The starting design was an 83-residue helical minibinder modelled against a DUF6314 domain-containing protein from Pseudonocardiaceae. Its long N-terminal loop lay across the target's strands, with two helices alongside.

Target sequence: MPFAITDLTAHFAGSWRLSREIVATDGEPIGTADGEAVFTVEDGVLVYRETGRMRLGAYTGPMSRTLRYHPAGGGRAAVHFDHGGFFHDLDLSTGAWATDHPCRDDIYRGEYLVLDAGHWRQEWVVTGPAKDHVITTRFTRG

Starting binder: GEEVFDEPDNPDLQAFIKPPKDFARNVFDNSGVETVEDAYDAYDEAVKIIHILFDDGAIIAEFIAAAKEVLEEEIAEVKRKNQ

Predicted structure:
């Protein structure tokens, strides 16, 4: 049963550990990543910063990403890239949300699931001329 | 403003990516190249990873060009060791 969000900032603010898996749609493992994500409140914006390490086949290296969640009341937000471009909408009032983001010739179809106060996940199905994989990221508070 | 090739709309990877040649070197080093065939296999893997990481054709071309430079260096080194 999804965990409903009535105050996005209150739920997400703080530190989360993350575990990520990248798998081809035929089930072949492509890569993994591990790290942490921190949400901080900056001028009314919930700024998401993740850092960690990734492994994609023979490639290994650090990773980082910044996203900006602009709260729109309750469990709602508009999510932007760090450079300001729109990424996707978000409404976690029921604890589950499906969205998408077209990116040139690729399409990213995302799903959020909030499990409880300390666990949530995202799943992104990515399809395009040279891409056909699923990215799953699991977050645990602390 | 003008589109910058290092600002992708790719939502899954704002990877902390090494400069193109350093990226390619990382892949080749981790692959353990001992033969010319190994070098080509590492190159093929680098190309696959580049397409996972990036959506922008100009960025992809830059990283592939760097991977080709490293491939040529690896082939030359293998041949030198076999003298």
């Amino acid at each position: 049963m999804p965990f409903a969000i009535t105050d996005l900032t209150a739920h997400f603010a703080g530190s989360w550990r993350l575990s990520r898996e990248i798998v081809a749609t035929d089930g072949e493992p492509i890569g993994t990543a591990d790290g942490e994500a921190v949400f901080t409140v900056e001028d009314g914006v919930l700024v998401y910063r993740e850092t960690g390490r990734m492994r994609l086949g023979a490639y290994t290296g650090p990773m980082s990403r910044t996203l900006r969640y602009h709260p729109a009341g309750g469990g709602r937000a508009a999510v932007h890239f760090d450079h300001g471009g729109f990424f996707h909408d978000l409404d976690l009032s029921t604890g589950a949300w499906a969205t998408d983001h077209p990116c040139r010739d690729d399409i990213y179809r995302g799903e959020y699931l909030v499990l409880d106060a300390g666990h949530w996940r995202q799943e992104w199905v990515v399809t395009g001329p040279a891409k056909d994989h699923v990215i799953t990221t699991r977050f645990t508070r602390g | 403003g003008e589109e910058v090739f290092d600002e992708p709309d790719n939502p899954d990877l704002q990877a902390f990516i090494k400069p193109p040649k350093d990226f390619a070197r990382n892949v080749f080093d981790n692959s353990g190249v001992e033969t010319v065939e190994d070098a080509y296999d590492a190159y093929d893997e680098a190309v696959k990873i580049i397409h996972i990481l990036f959506d922008d054709g100009a960025i992809i071309a830059e990283f592939i060009a760097a991977a080709k430079e490293v491939l040529e260096e690896e082939i030359a080194e293998v041949k030198r060791k076999n003298q």

In that loop, binder P11 sat against target F87 and Y108. Helices 1 and 2 gathered around target L56 to Y59, and the loop after helix 2 formed salt bridges with target R104 and K131. All structures and effects described here came from computational prediction, and none was measured.

## Design 1: D6K and F16D

In the long loop, D6 had no steady partner and F16 rested on target P62. The double mutant's predicted grip was tighter, and it became the template, the base for further mutations. Both new residues hydrogen-bonded to target S64, and D16 paired backbone to backbone with target P62. Polar residues probably suited this strand edge, though neither mutation was tested alone.

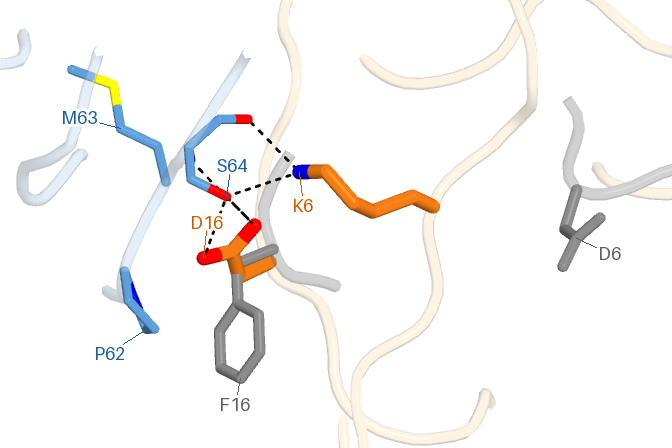
D6K and F16D beside target P62, M63 and S64, with old side chains gray, new ones orange and target residues blue. In every panel, a dashed line is a polar contact in that particular model; some don't hold up in repeat predictions, and the text doesn't count them.

## Design 2: I52N

I52, in helix 2, lay against target I30 and made a backbone hydrogen bond to target K131. With asparagine there, predicted affinity slipped, and the template stood. N52 only grazed target I30, K131 and H133, suggesting that a small amide could not replace the hydrophobic packing.

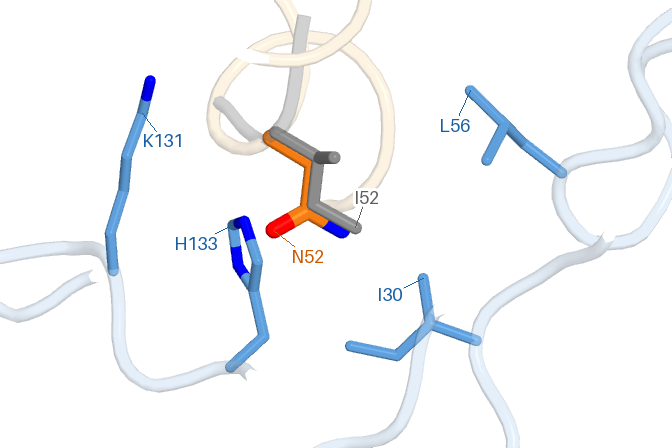
I52N near target I30, L56, K131 and H133.

## Design 3: D12G

Loop residue D12 touched target Y108, formed a salt bridge with target K131 and hydrogen-bonded to target H133 and R65. Glycine improved modelled binding and was carried forward. Only the backbone bond to target R65 survived, so the contacts do not explain the gain. Perhaps glycine eased the loop's turn or avoided partly burying a charge.

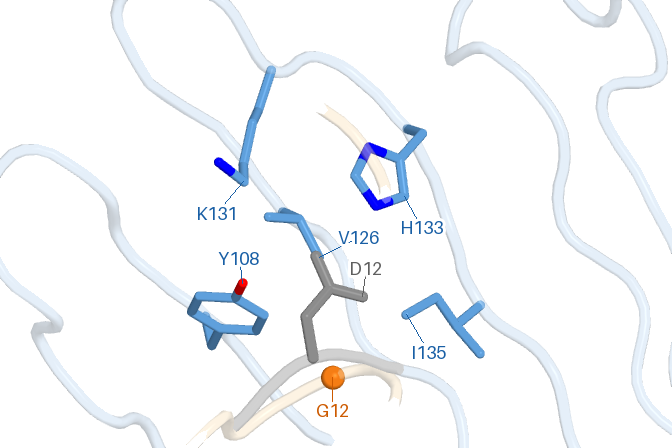
D12G near target Y108, K131 and H133.

## Design 4: Q14F and A15Q

In the same loop, Q14 paired with the backbone of target S64 and touched target R65, while A15 met target M54. The predicted effect was neutral, and neither mutation was kept. Both new residues merely skimmed the target, but new hydrogen bonds from binder K18 and N26 may have compensated.

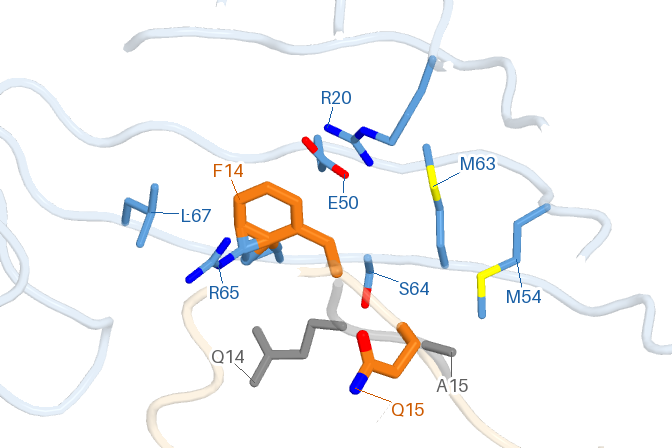
Q14F and A15Q near target M54, M63, S64 and R65.

## Design 5: P11S and D56E

P11 nestled among target F87, H101, C103 and Y108, and D56, after helix 2, formed a salt bridge with target R104. The pair produced unaltered binding in the model and was set aside. E56 lost the salt bridge. S11 left target C103 but hydrogen-bonded to target H101, possibly an even trade.

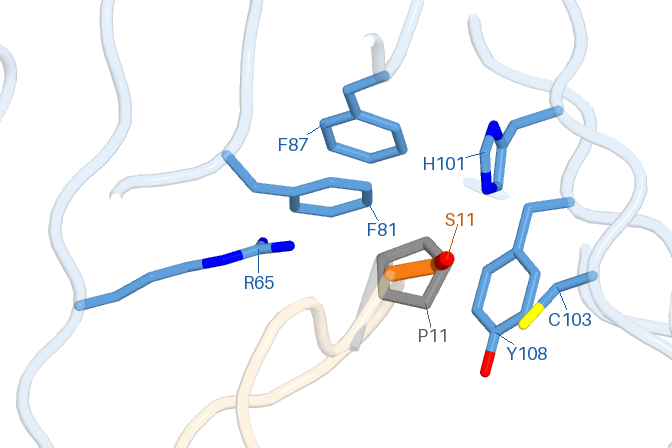
P11S among target F87, H101, C103 and Y108.

## Design 6: D16K

D16 held the strand edge from target P62 to S64. Predicted affinity with lysine stood below the template's, so aspartate stayed. K16 only leaned on target S64, and the hydrogen bonds from binder positions 6 and 16 disappeared. In this template, the longer, positive side chain apparently unsettled the loop.

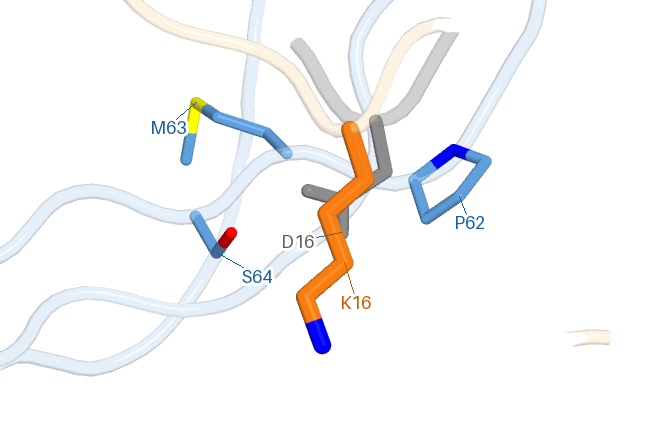
D16K beside target P62, M63 and S64.

## Design 7: D56E

Here D56, the partner of target R104, was mutated alone. The predicted grip was no tighter or looser, and the template was unchanged. E56 still touched the arginine without forming the salt bridge, which suggested that the ion pair contributed little.

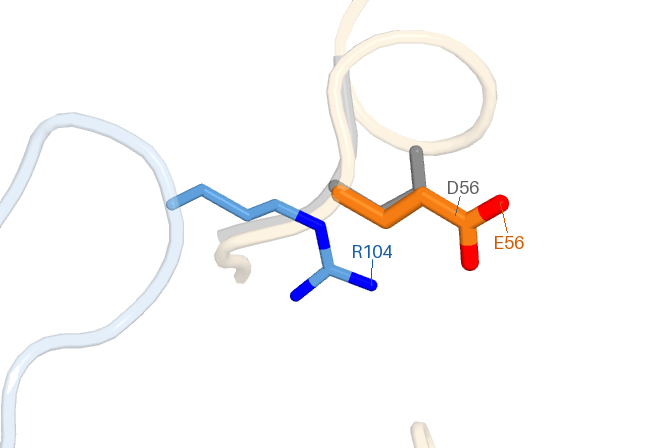
D56E beside target R104.

## Design 8: F23Y and E45Y

F23 in helix 1 touched target Y59, while E45 in helix 2 lay over target G57 and hydrogen-bonded to the backbone of target A58. With both tyrosines in place, computed affinity fell, and they were dropped. Y23 kept its contact, but Y45 bonded to the backbone of target L56 and G57 instead, and binder I49 lost target Y59. The added bulk may have displaced helix 2.

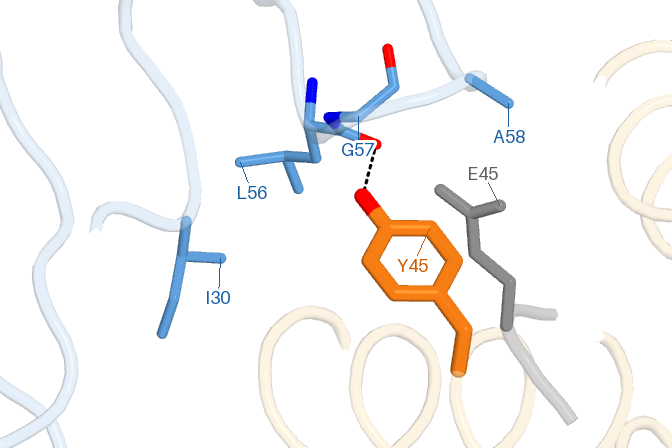
E45Y near target L56, G57 and A58.

## Design 9: V27L and I49P

V27 in helix 1 and I49 in helix 2 both touched target Y59, with I49 also on target L56. The mutations left predicted binding about the same and were not retained. P49 kept both contacts, and L27 added target A58 as binder N30 lost it. Proline often disrupts helices, so any cost here was presumably small or offset.

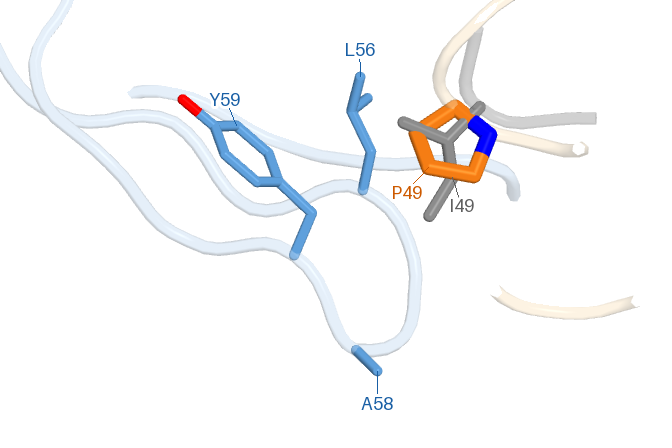
I49P near target L56, A58 and Y59.

## Design 10: D9M and L13D

In the long loop, D9 touched target F81 and L13 touched target I135. The prediction was unfavorable, and the template remained. M9 spread onto target F87, H101 and Y108, but D13 only brushed target R65, and binder K6 lost its bonds to target S64. Placing a charge near a hydrophobic surface may have rearranged the loop, although methionine could share the blame.

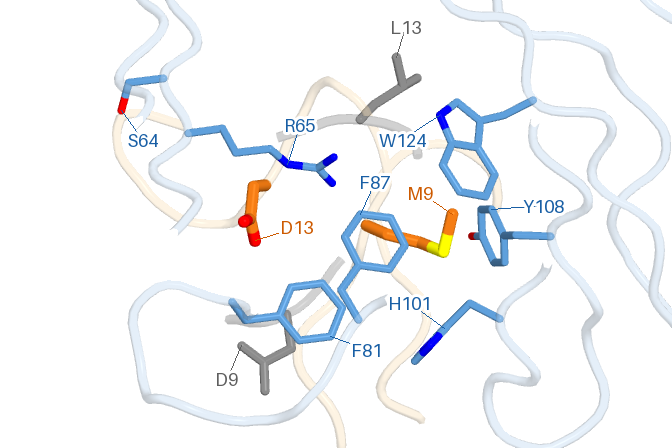
D9M and L13D near target R65, F81, F87 and Y108, with the old binder laid onto the new pose.

## Design 11: K6I and A15I

K6 hydrogen-bonded to target S64, and A15 sat on target M54. Two isoleucines produced essentially unchanged predicted binding and were not adopted. I6 had no steady contact, whereas I15 also reached target Y59 and M63. Either the extra packing balanced the lost bonds, or those bonds mattered little.

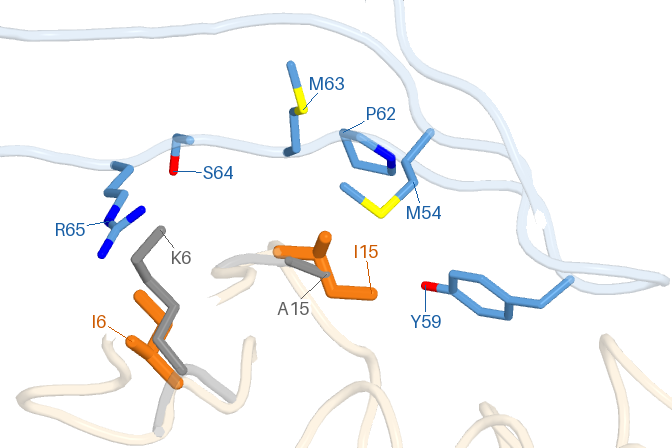
K6I and A15I near target M54, Y59, M63 and S64.

## Design 12: N26F

N26, in helix 1, rested against target Y59. Predicted affinity with phenylalanine stood above the template's, making this the new template. F26 covered both target Y59 and T60, probably burying more surface with its ring.

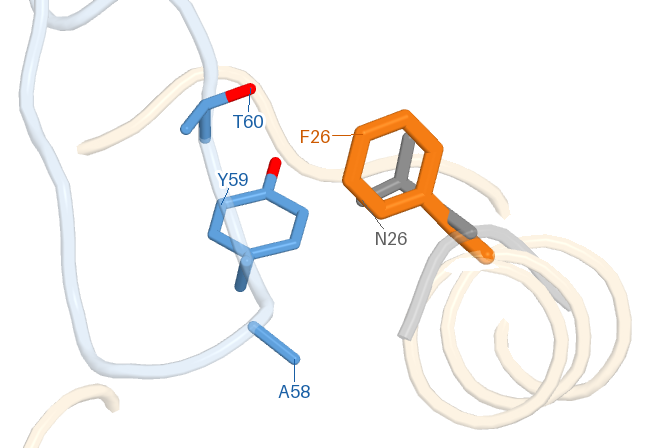
N26F beside target A58, Y59 and T60.

## Design 13: L53F and F54W

At the end of helix 2, L53 touched target L56, and neighboring F54 bonded through its backbone to target K131. This variant's modelled grip was looser, and it was discarded. W54 kept that bond and F53 added target M54 and Y59, but binder I49 lost target Y59. The larger rings may have crowded an already fitted surface.

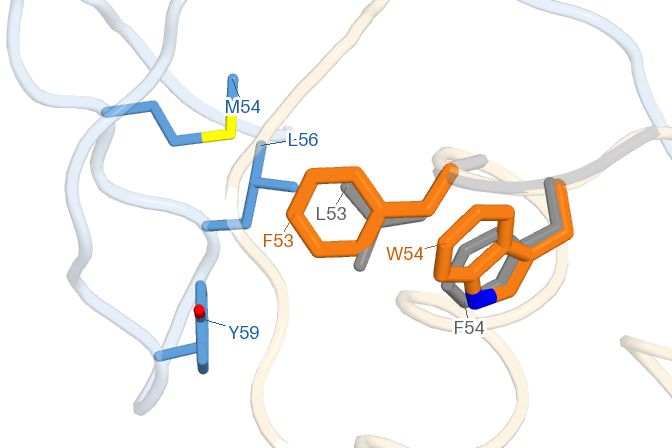
L53F and F54W near target M54, L56 and Y59.

## Design 14: G57P

Binder G57 began helix 3 and had no steady target contact. With proline there, predicted affinity was preserved, and the template kept glycine. P57 touched target R104, while binder D55 switched its salt bridge from target K131 to R104, apparently an even exchange.

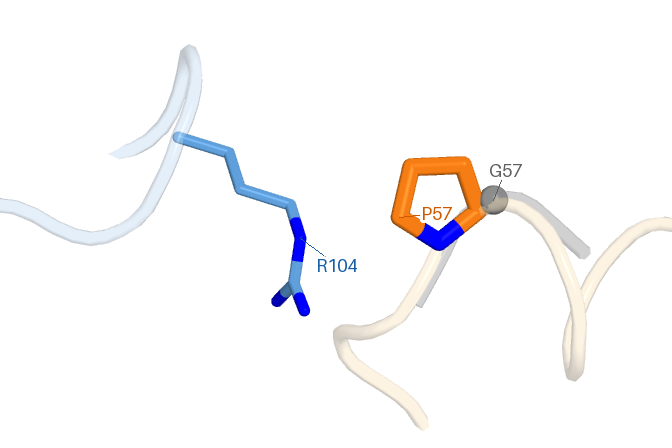
G57P beside target R104.

## Design 15: H51D

H51, in helix 2, touched target A130 and made a backbone hydrogen bond to target K131. Aspartate left computed binding much as it was and was not taken up. Both contacts persisted, so they seemed to depend little on the side chain.

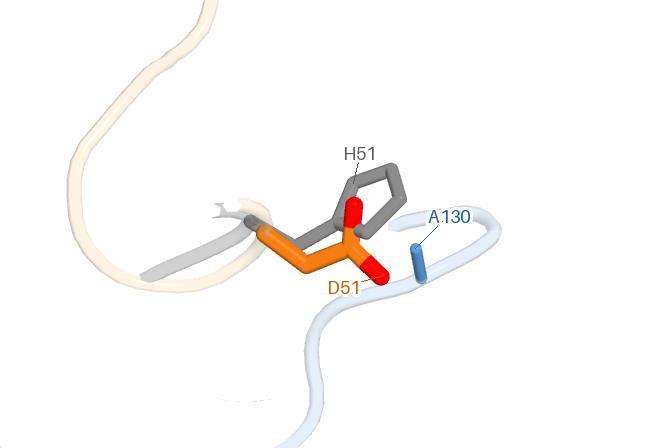
H51D beside target A130.

## Design 16: P19T and F26N

Loop residue P19 had no steady target contact, and F26 covered target Y59 and T60. The predicted effect was favorable, and both mutations entered the template. The restored N26 hydrogen-bonded to the backbone of target T60. T19 found no partner, but binder L13 gained target I22 and L56, and binder A15 gained target Y59. Since phenylalanine had earlier outranked asparagine, removing the proline plausibly let the loop settle, though P19T was never tested alone.

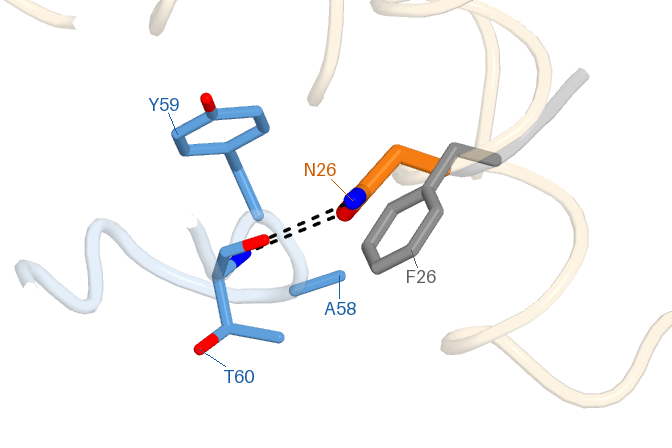
F26N beside target A58, Y59 and T60.

## Design 17: N30L and D56W

N30, in helix 1, hydrogen-bonded to the backbone of target A58, and D56 paired with target R104. The mutations produced weaker predicted binding and were left out. L30 lay along target A58 to T60 and W56 touched target R104, but both polar interactions were gone. Nonpolar contact seemed a poor substitute at one site or both.

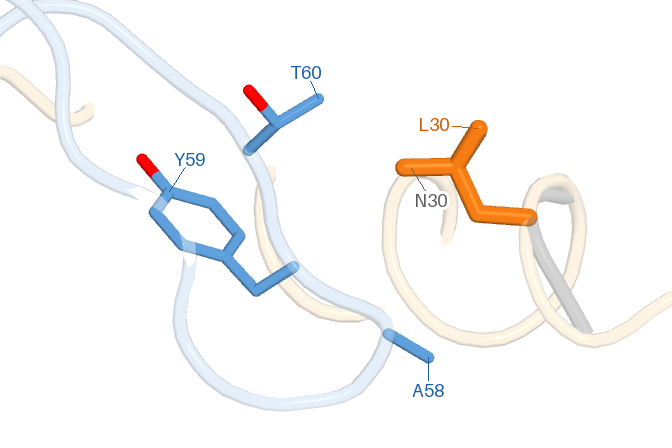
N30L beside target A58, Y59 and T60.

## Design 18: D16K and D55S

D16 held target P62 to S64, while D55, after helix 2, bonded to target Y108 and K131 but sat near the like charge of target D106. Predicted affinity stood level with the template's, so the template was retained. This time K16 kept the backbone pairing with target P62, and S55 hydrogen-bonded to target D106. Relief of repulsion may have offset lysine's cost, or the T19 loop may have tolerated lysine better.

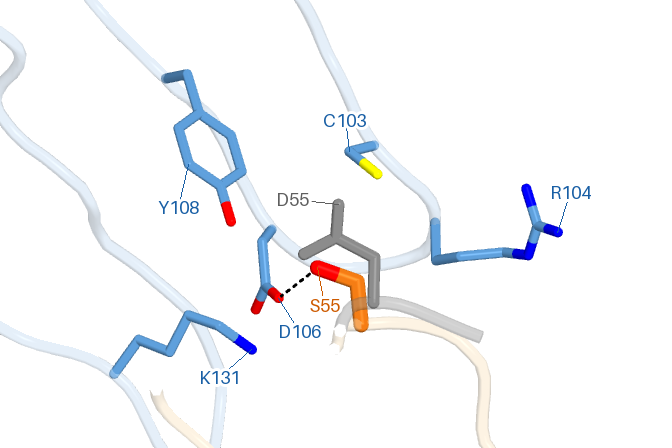
D55S among target C103, R104, D106, Y108 and K131.

## The best design and what the target favors

Design 16 was the best overall. It carried D6K, D12G, F16D and P19T, had a confidently modelled interface, and was predicted to bind far better than the start.

Final binder: GEEVFKEPDNPGLQADIKTPKDFARNVFDNSGVETVEDAYDAYDEAVKIIHILFDDGAIIAEFIAAAKEVLEEEIAEVKRKNQ

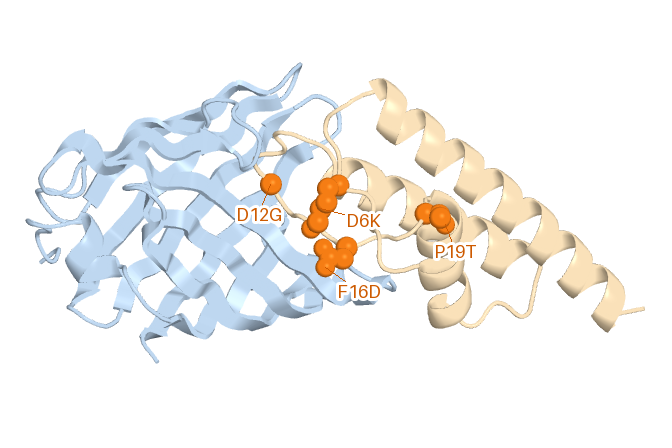
The final complex, with the target pale blue, the binder pale orange and side chains that differ from the start as orange spheres.

All four lasting mutations lay in the long loop. The predictions favored a loop able to hydrogen-bond along target P62 to R65, with glycine at binder position 12, aspartate as the safest choice at 16, and probably threonine over proline at 19. Binder P11 occupied the pocket by target F87 and Y108, and position 13 appeared to want a hydrophobic side chain.

On the helices, the predictions favored isoleucine at binder position 52 against target I30, and snug packing around target L56 and Y59 from binder F23, V27, I49 and L53. Binder N30 and E45 supplied polar partners for the backbone of target A58, while binder positions 26, 51, 56 and 57 allowed some variation. The changes to avoid were a small polar residue at 52 and, judging only from paired mutations, a charge at 13, larger aromatics at 23 and 45 or at 53 and 54, and hydrophobic replacements at 30 and 56.